# Changes to an antibody Fv against a Rhodococcus DUF3263 domain-containing protein

Target, the DUF3263 domain-containing protein from Rhodococcus: MPDIDHSMITFAKRWSPYGGGDEYILPEFGITPMLFYQRLHTTLERKFVEGLDLTTRLSLREFCARKLARNTVRVE

Starting Fv, numbered sequentially along each chain: VH: EVQLVESGGGLVQPGGSLRLSCAASGFTFSNHATHWVRQAPGKGLEWVAYINPSAGVIYYADSVKGRFTISADTSKNTAYLQMNSLRAEDTAVYYCARPSPYYGSPALAYWGQGTLVTVSS VL: DIQMTQSPSSLSASVGDRVTITCRASQSVDNEVAWYQQKPGKAPKLLIYSTDSLASGVPSRFSGSRSGTDFTLTISSLQPEDFATYYCQQPMVMPLTFGQGTKVEIK

Predicted structure:
């Protein structure tokens, strides 16, 4: 398999400045946004990721934590 | 066919207010995130504001923070830019713009035709 | 804030010429740079996203490339309809920033 962890990180880097790309997660990864952020948060806590600087790693981990804590509602 | 249409521009005196609208149609996806980008006569492009209603996120350029308010009515597929305390330097064509989900990129794939705001005595 | 420094500010070229426009980011923007074309009196049109991917309907004579924080838009054989102003843009960090623009004039 191509490196799914790098794909999830690339996606999160692209969309986190915009508050996330939650509506694109299911089409691209086949999982819910909640599961995406849970898995990404775990990866950023526990795995070495080649080419990922510490500042970006911590920023993305914090972003995942905020998404998980907010339990975001999609309808307004 | 995907369209964005701005309205609400016009001539206003300094200190005045205007409300711009960005009506969207033909989109087959539910993403209502919208940018405002302005261009002063003979000048380059300047990003102004962003709203993502789904994420509950709003950002402003420093030059407009506290004076402009971006909002959205997702049931009408419309975004708004309320512009208060207008200044001469706010004179510009105002575009609304959106990314396309088909590219998987935040690059601005869709633009309206623009609406002219002139702030002059 | 990330500054996008675009050069040249203007150029004149003949139909058939190869044209190169450069944009330098003040910080890393990964592979996320976009390029827009704007004709007089019209809205900008997306040409390239993610540094080197052509938007739908954009002719293959347009291409993008990257070397570090330097990004390049190339028109391989300039056509009369390519008379326009071109902008680079970083979409990675708020506030979003554009280059100052490059006006391309056809001789």
């Amino acid at each position: 398999m191509p490196d799914i962890d790098h794909s999830m990180i690339t996606f999160a880097k692209r969309w986190s400045p915009y508050g996330g790309g939650d509506e694109y997660i299911l089409p691209e990864f086949g999982i819910t946004p909640m599961l995406f952020y849970q898995r990404l948060h775990t990866t950023l806590e526990r795995k070495f990721v080649e080419g990922l600087d510490l500042t970006t790693r911590l920023s993305l981990r914090e972003f995942c934590a905020r998404k998980l804590a907010r339990n975001t509602v999609r309808v307004e | 066919e995907v369209q964005l249409v701005e309205s609400g521009g016009g001539l206003v005196q300094p200190g005045g207010s205007l409300r711009l609208s960005c009506a969207a149609s033909g989109f087959t996806f539910s993403n209502h995130a919208t940018h405002w980008v302005r261009q002063a006569p003979g000048k380059g492009l300047e990003w102004v504001a962003y709203i993502n209603p789904s994420a509950g996120v709003i950002y402003y350029a420093d030059s407009v923070k506290g004076r402009f308010t971006i909002s959205a009515d997702t049931s009408k597929n419309t975004a708004y830019l309320q512009m208060n305390s207008l200044r001469a330097e706010d004179t510009a064509v105002y575009y609304c713009a959106r990314p396309s989900p088909y590219y998987g990129s935040p690059a601005l794939a869709y633009w309206g035709q623009g609406t002219l705001v002139t702030v002059s005595s | 804030d990330i500054q996008m420094t675009q050069s040249p500010s203007s150029l004149s070229a003949s139909v058939g010429d190869r044209v190169t426009i450069t944009c330098r980011a003040s910080q890393s923007v990964d592979n996320e740079v976009a390029w827009y074309q704007q004709k007089p009196g019209k809205a900008p049109k997306l040409l390239i996203y993610s540094t080197d991917s052509l938007a739908s309907g954009v002719p293959s004579r347009f291409s993008g490339s990257r070397s570090g924080t330097d990004f390049t838009l190339t028109i391989s054989s300039l056509q009369p309809e390519d008379f326009a102003t071109y902008y680079c843009q970083q979409p990675m960090v708020m506030p979003l920033t554009f280059g100052q623009g490059t006006k391309v004039e056809i001789k």

All structures and outcomes here were computational predictions, and none was measured experimentally.

## CDR-H2, CDR-H3 and CDR-L3

In round 1, heavy S54Y and light M92V likely made the binder neither tighter nor looser than the starting design, which remained the baseline. Heavy Ser54, in CDR-H2, had no stable contact, and the much larger tyrosine only grazed target Glu23. Light Val92, in CDR-L3, brushed target Pro17 and Tyr18 just as methionine had. Elsewhere, heavy Asn52 lost its hydrogen bond to the target Tyr18 backbone and light Asp30 lost its salt bridge with target Lys13, with no clear net cost.

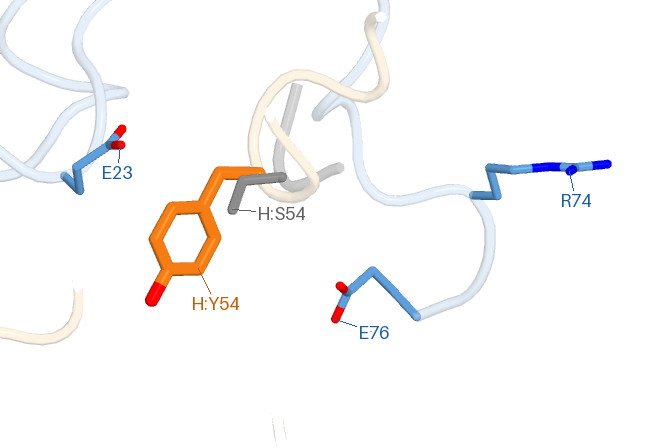
Heavy S54Y, with the old side chain in gray, the new one in orange and target Glu23, Arg74 and Glu76 in blue. The close-ups each come from a single predicted structure, whose polar contacts are dashed; a bond that most other predictions lack is treated as absent in the text.

Round 2 paired heavy S54N with light P91T, and per the model, binding moved upward from the baseline. Heavy Asn54 made a faint contact with target Arg70, where serine had made none. Light Thr91, in CDR-L3, kept the backbone hydrogen bond that proline had made to target Tyr18. Replacing the rigid proline ring may have let that loop settle more comfortably, but the contacts hardly changed and neither change was tested alone. Both entered the baseline.

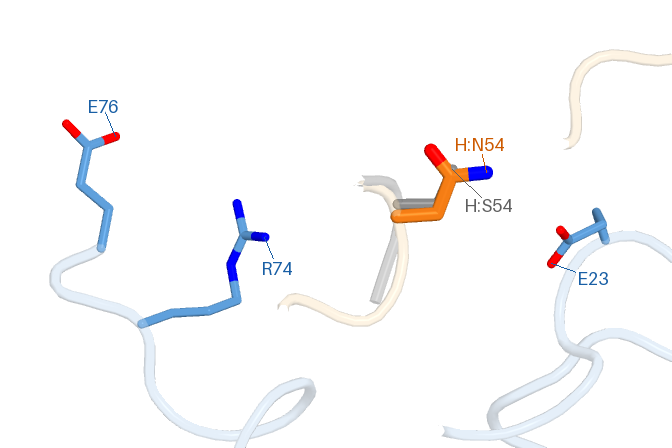
Heavy S54N beside target Glu23, Arg74 and Glu76.

With heavy P106M and light T91L present in round 3, the binder's hold was predicted to loosen sharply, and the pair was dropped. Heavy Pro106, in CDR-H3, had rested against target Arg14, Trp15 and Tyr18, while light Thr91 had bonded to that same tyrosine through its backbone. The variant had no reliable pose, so its contacts could not be read. Proline offers a compact nonpolar surface that suits aromatic rings, and longer side chains at either position may have crowded this patch.

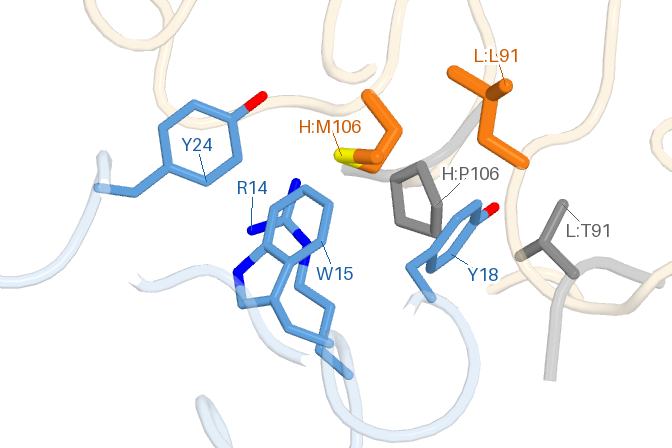
Heavy P106M and light T91L with target Arg14, Trp15, Tyr18 and Tyr24.

Round 4, heavy G104K with light V93A, was flagged as a predicted affinity gain over the baseline. Heavy Gly104, in CDR-H3, had offered only a backbone hydrogen bond to target Arg14. Lysine kept that bond, lay against target Glu28 and formed a salt bridge with it, its long chain carrying a positive charge to the carboxylate. Light position 93, in CDR-L3, had no lasting contact as valine or alanine. The lysine was therefore the likelier cause, though it was not isolated, and both changes were carried forward.

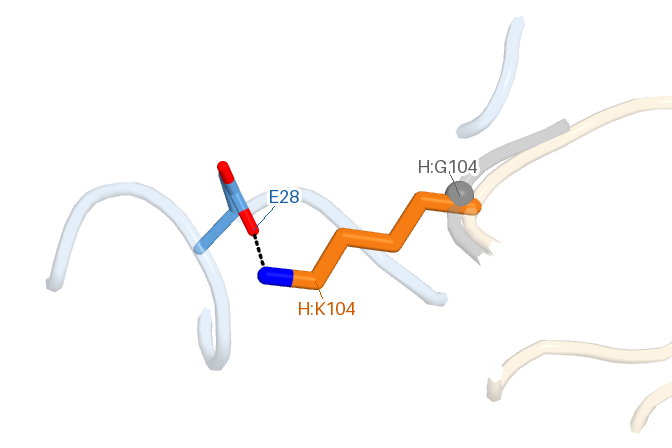
Heavy G104K beside target Glu28.

## CDR-H2 at the target's Pro17–Gly20 loop, and the light-chain loops

In round 5, heavy A55L and heavy Y59M likely made a far looser binder than the baseline and were discarded. Heavy Ala55 had sat against target Gly19, with its backbone hydrogen-bonded to target Arg70, while heavy Tyr59 had only skimmed target Pro17. No trustworthy pose emerged for the variant. Because glycine has no side chain, a partner can approach its backbone closely, and leucine may have been too large for that gap. A cost from losing Tyr59 could not be excluded.

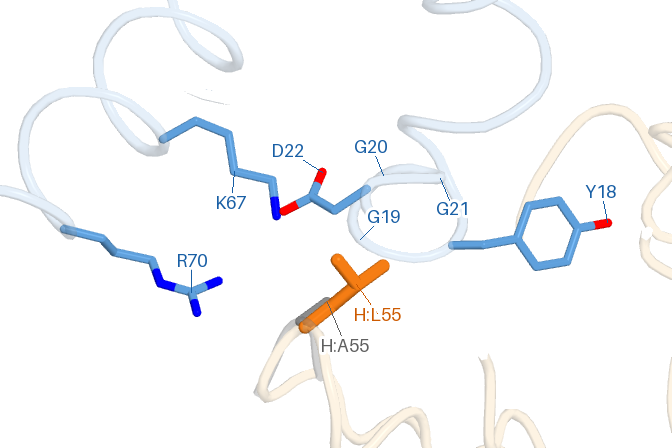
Heavy A55L, laid onto the earlier design's pose, with target Tyr18, Gly19, Gly20, Gly21, Asp22, Lys67 and Arg70.

Round 6 introduced heavy Y50R and heavy N52P, and modelled binding fell steeply, so the baseline stood. Heavy Tyr50 had both pressed against target Tyr18 and hydrogen-bonded to its backbone. Heavy Asn52 was only in light contact with target Tyr18 and Gly20 in this baseline. The variant could not be placed with confidence. Arginine probably could not reproduce the fit of an aromatic ring with a hydroxyl at its tip, and proline may also have distorted CDR-H2.

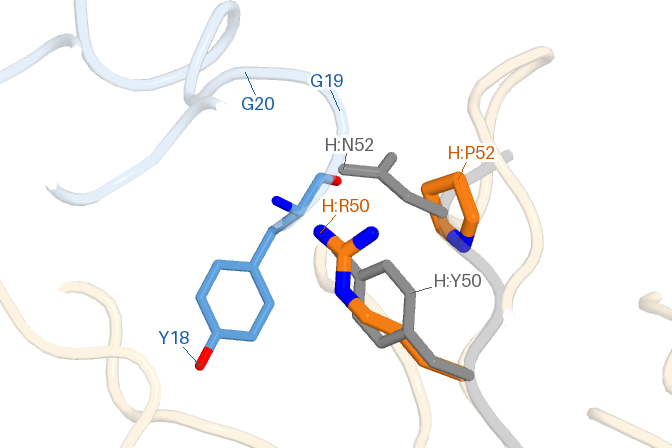
Heavy Y50R and N52P, laid onto the earlier design's pose, with target Tyr18, Gly19 and Gly20.

Once heavy N54S and heavy G56S were in place in round 7, the computed hold was much looser than the baseline's, and neither was kept. Position 54 lost its faint contact with target Arg70, and position 56 had no stable contact before or after.

The larger shifts lay elsewhere. Heavy Pro53 came to rest on target Glu23, but heavy Asn31 lost its hydrogen bond to target Tyr24, heavy Ala55 left target Gly19, and heavy Lys104 lost its salt bridge with target Glu28. Glycine permits backbone angles that other residues resist, so replacing it may have reshaped the turn and shifted the heavy chain on the target.

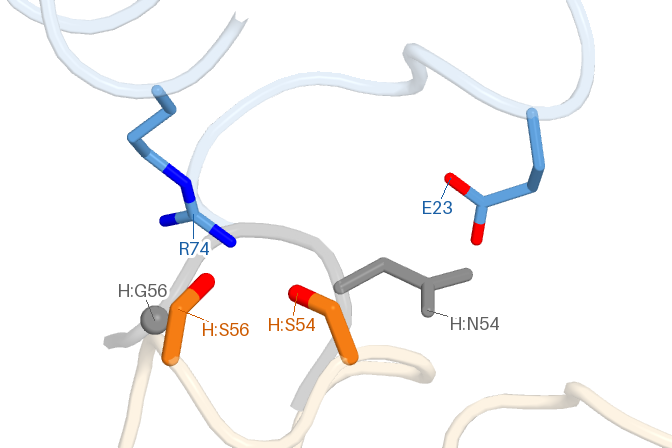
Heavy N54S and G56S with target Glu23 and Arg74.

Round 8, heavy N54S with light D30R, was flagged as probably neutral for predicted affinity, and the baseline did not change. Heavy Ser54 grazed target Glu23 and Arg70, where asparagine had grazed only Arg70. In CDR-L1, light Asp30 had formed a salt bridge with target Lys13. Arginine instead lay along that lysine and hydrogen-bonded to its backbone, which perhaps offset bringing like charges together. The return of Ser54 without a clear penalty also pointed to G56S as the likelier problem in round 7.

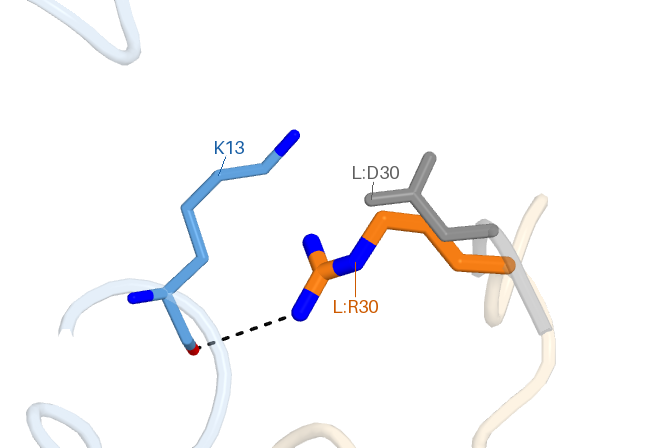
Light D30R beside target Lys13.

In round 9, heavy V57I and light A93E likely made the binder looser than the baseline and were set aside. Heavy Val57 had fitted against target Gly19, whereas isoleucine, though larger, scarcely reached it. Light Glu93 made no lasting contact, like alanine before it, and heavy Asn31 again lost its hydrogen bond to target Tyr24. The extra carbon at heavy position 57 may have spoiled a close fit, although an indirect effect of the new light-chain charge remained possible.

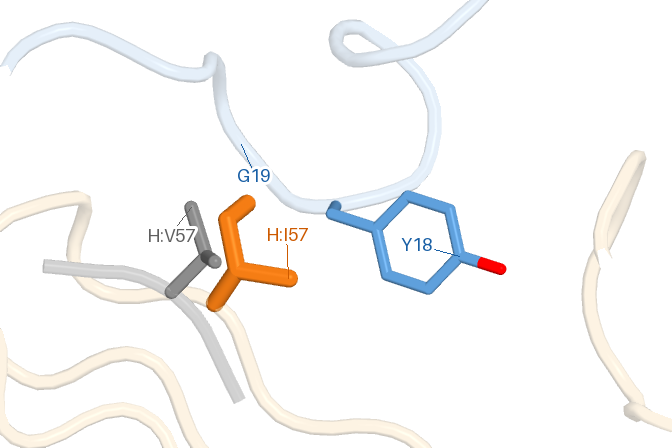
Heavy V57I beside target Tyr18 and Gly19.

Round 10 combined heavy G56N and heavy V57P, and per the model, binding moved downward, leaving the baseline in place. Heavy Pro57 still lay against target Gly19 as valine had, and heavy Asn56, like glycine, had no stable contact. The contacts thus did not explain the loss. Removing a glycine and placing a proline next to it could have strained the CDR-H2 backbone.

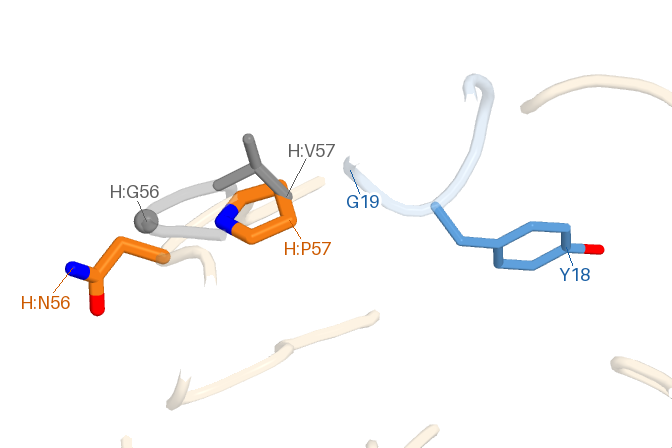
Heavy V57P and G56N with target Tyr18 and Gly19.

## The target's aromatic residues and the edges of the site

With heavy P99I and light M92G present in round 11, the hold was predicted to tighten relative to the baseline. Heavy Pro99, in CDR-H3, had made no lasting contact, but isoleucine packed against target Trp15 and Tyr24. A branched hydrocarbon side chain suits such rings because it shields their nonpolar faces from water. Light position 92 only brushed target Pro17, whether as methionine or glycine. The new packing was the more plausible source of the gain, though the changes came together, and both joined the baseline.

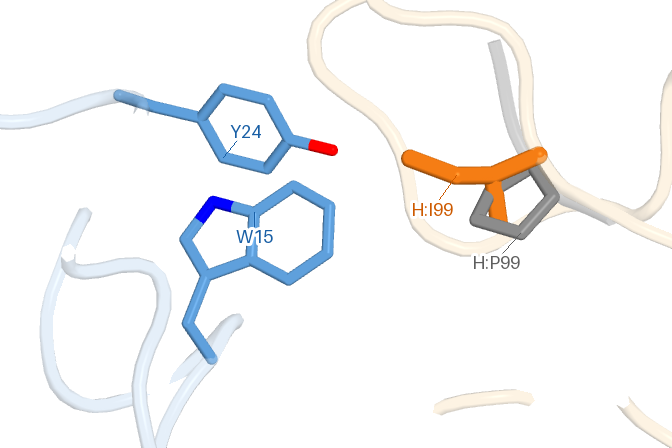
Heavy P99I beside target Trp15 and Tyr24.

Round 12, heavy Y50S with heavy G56L, drew a flag for a large predicted affinity loss and was not adopted. Heavy Ser50 kept neither the packing on target Tyr18 nor the hydrogen bond to its backbone, probably because its hydroxyl sat on too short a side chain. Heavy Leu56 grazed target Asn71, where glycine had grazed target Arg70.

Heavy Tyr59 gained a hydrogen bond to the target Pro17 backbone, but heavy Asn31 stopped packing against target Glu23 and heavy Ala55 lost its bond to target Arg70. Both changed positions had featured in earlier losses, so either could have been responsible.

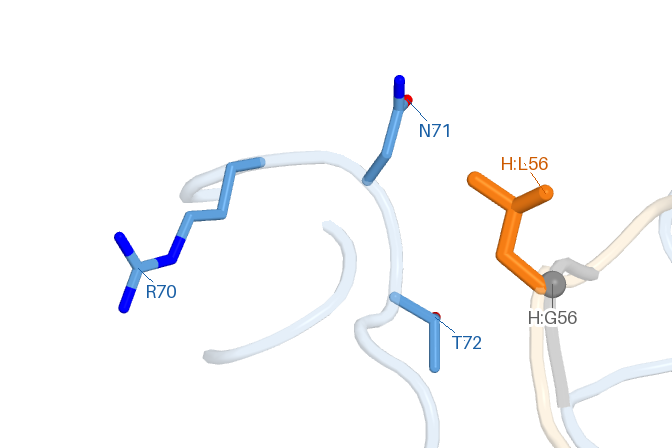
Heavy G56L with target Arg70, Asn71 and Thr72.

In round 13, heavy Y103N and light V33L likely left the binder about as tight as the baseline, which was retained. Neither heavy position 103, in CDR-H3, nor light position 33, in CDR-L1, had a stable target contact before or after. Even a large aromatic residue in a binding loop appeared dispensable when it did not engage the target.

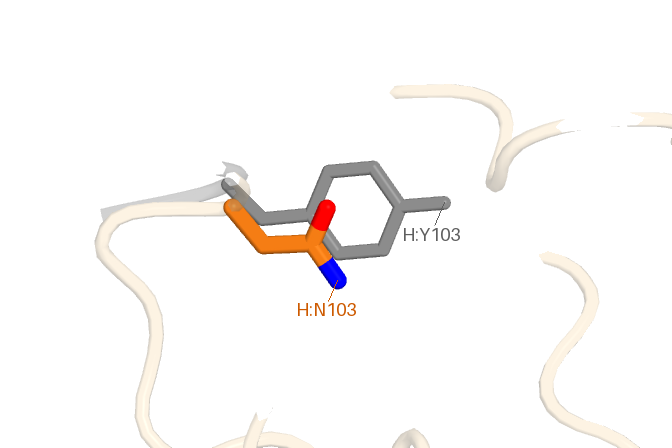
Heavy Y103N, with no target residue close enough to be drawn.

Round 14 brought heavy F29S and light N31D, and modelled binding moved neither up nor down appreciably, so the baseline stayed. Heavy position 29, in CDR-H1, did not engage the target as phenylalanine or serine. In CDR-L1, light Asp31 just reached target Arg14, which asparagine had not done. The charges were complementary, but no salt bridge formed and the contact was apparently too slight to matter.

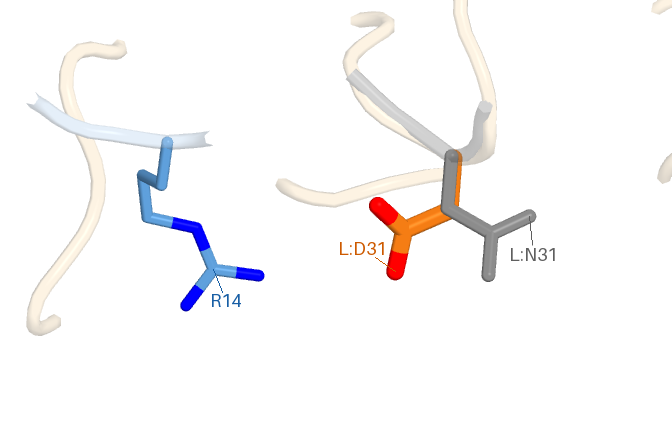
Light N31D beside target Arg14.

Given heavy Y50P and heavy I99V in round 15, the hold was expected to be far looser than the baseline's, and the pair was rejected. The variant had no dependable pose. Proline removed the ring and hydroxyl with which heavy Tyr50 had held target Tyr18, and valine shortened the side chain that had reached target Trp15 and Tyr24. Every variant lacking Tyr50 had fared much worse, making it the stronger suspect, although it was never changed alone.

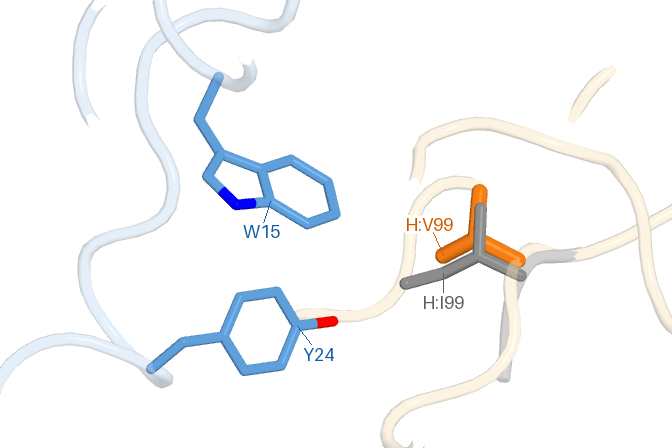
Heavy I99V, laid onto the earlier design's pose, with target Trp15 and Tyr24.

## What this target wants from a binder

The best design was the baseline from round 11, carrying heavy S54N, P99I and G104K and light P91T, M92G and V93A. It was predicted to bind far better than the start, with moderate confidence in the modelled interface.

Its sequence: VH: EVQLVESGGGLVQPGGSLRLSCAASGFTFSNHATHWVRQAPGKGLEWVAYINPNAGVIYYADSVKGRFTISADTSKNTAYLQMNSLRAEDTAVYYCARISPYYKSPALAYWGQGTLVTVSS VL: DIQMTQSPSSLSASVGDRVTITCRASQSVDNEVAWYQQKPGKAPKLLIYSTDSLASGVPSRFSGSRSGTDFTLTISSLQPEDFATYYCQQTGAMPLTFGQGTKVEIK

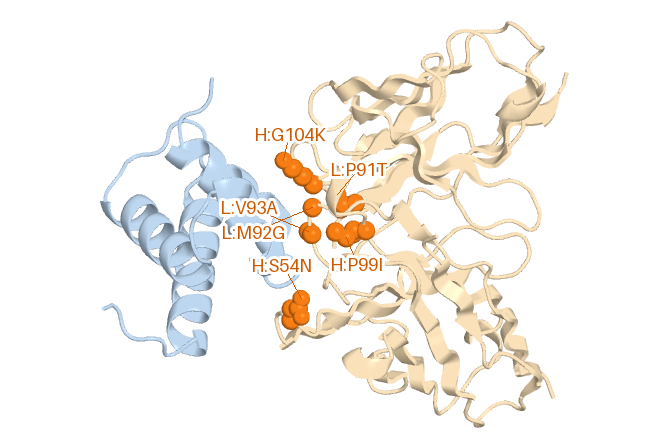
The whole final complex, with the target in pale blue, the binder in pale orange and the side chains that differ from the start as orange spheres.

The predictions favored a binder built around target Tyr18. Heavy His35, Tyr50 and Pro106 and light Met94 and Leu96 packed against it, while heavy Tyr50 and Asn52 bonded to its backbone and the backbone of light Thr91 bonded to it as well. Nearby, they favored a hydrophobic isoleucine at heavy 99 for target Trp15 and Tyr24, and small side chains, heavy Ala55 and Val57, against target Gly19.

Among the polar contacts, the predictions favored a positive heavy Lys104 facing target Glu28. The best design also retained heavy Asn31 bonded to target Glu23 and Tyr24, and a negative light Glu32 paired with target Arg14. The salt bridge from light Asp30 to target Lys13 appeared replaceable.

The changes to avoid, as inferred from paired substitutions, were replacing heavy Tyr50 or Gly56, adding bulk against target Gly19, and lengthening heavy 106 and light 91 together. Changes that left a side chain only skimming the target offered little predicted benefit that could be traced to them.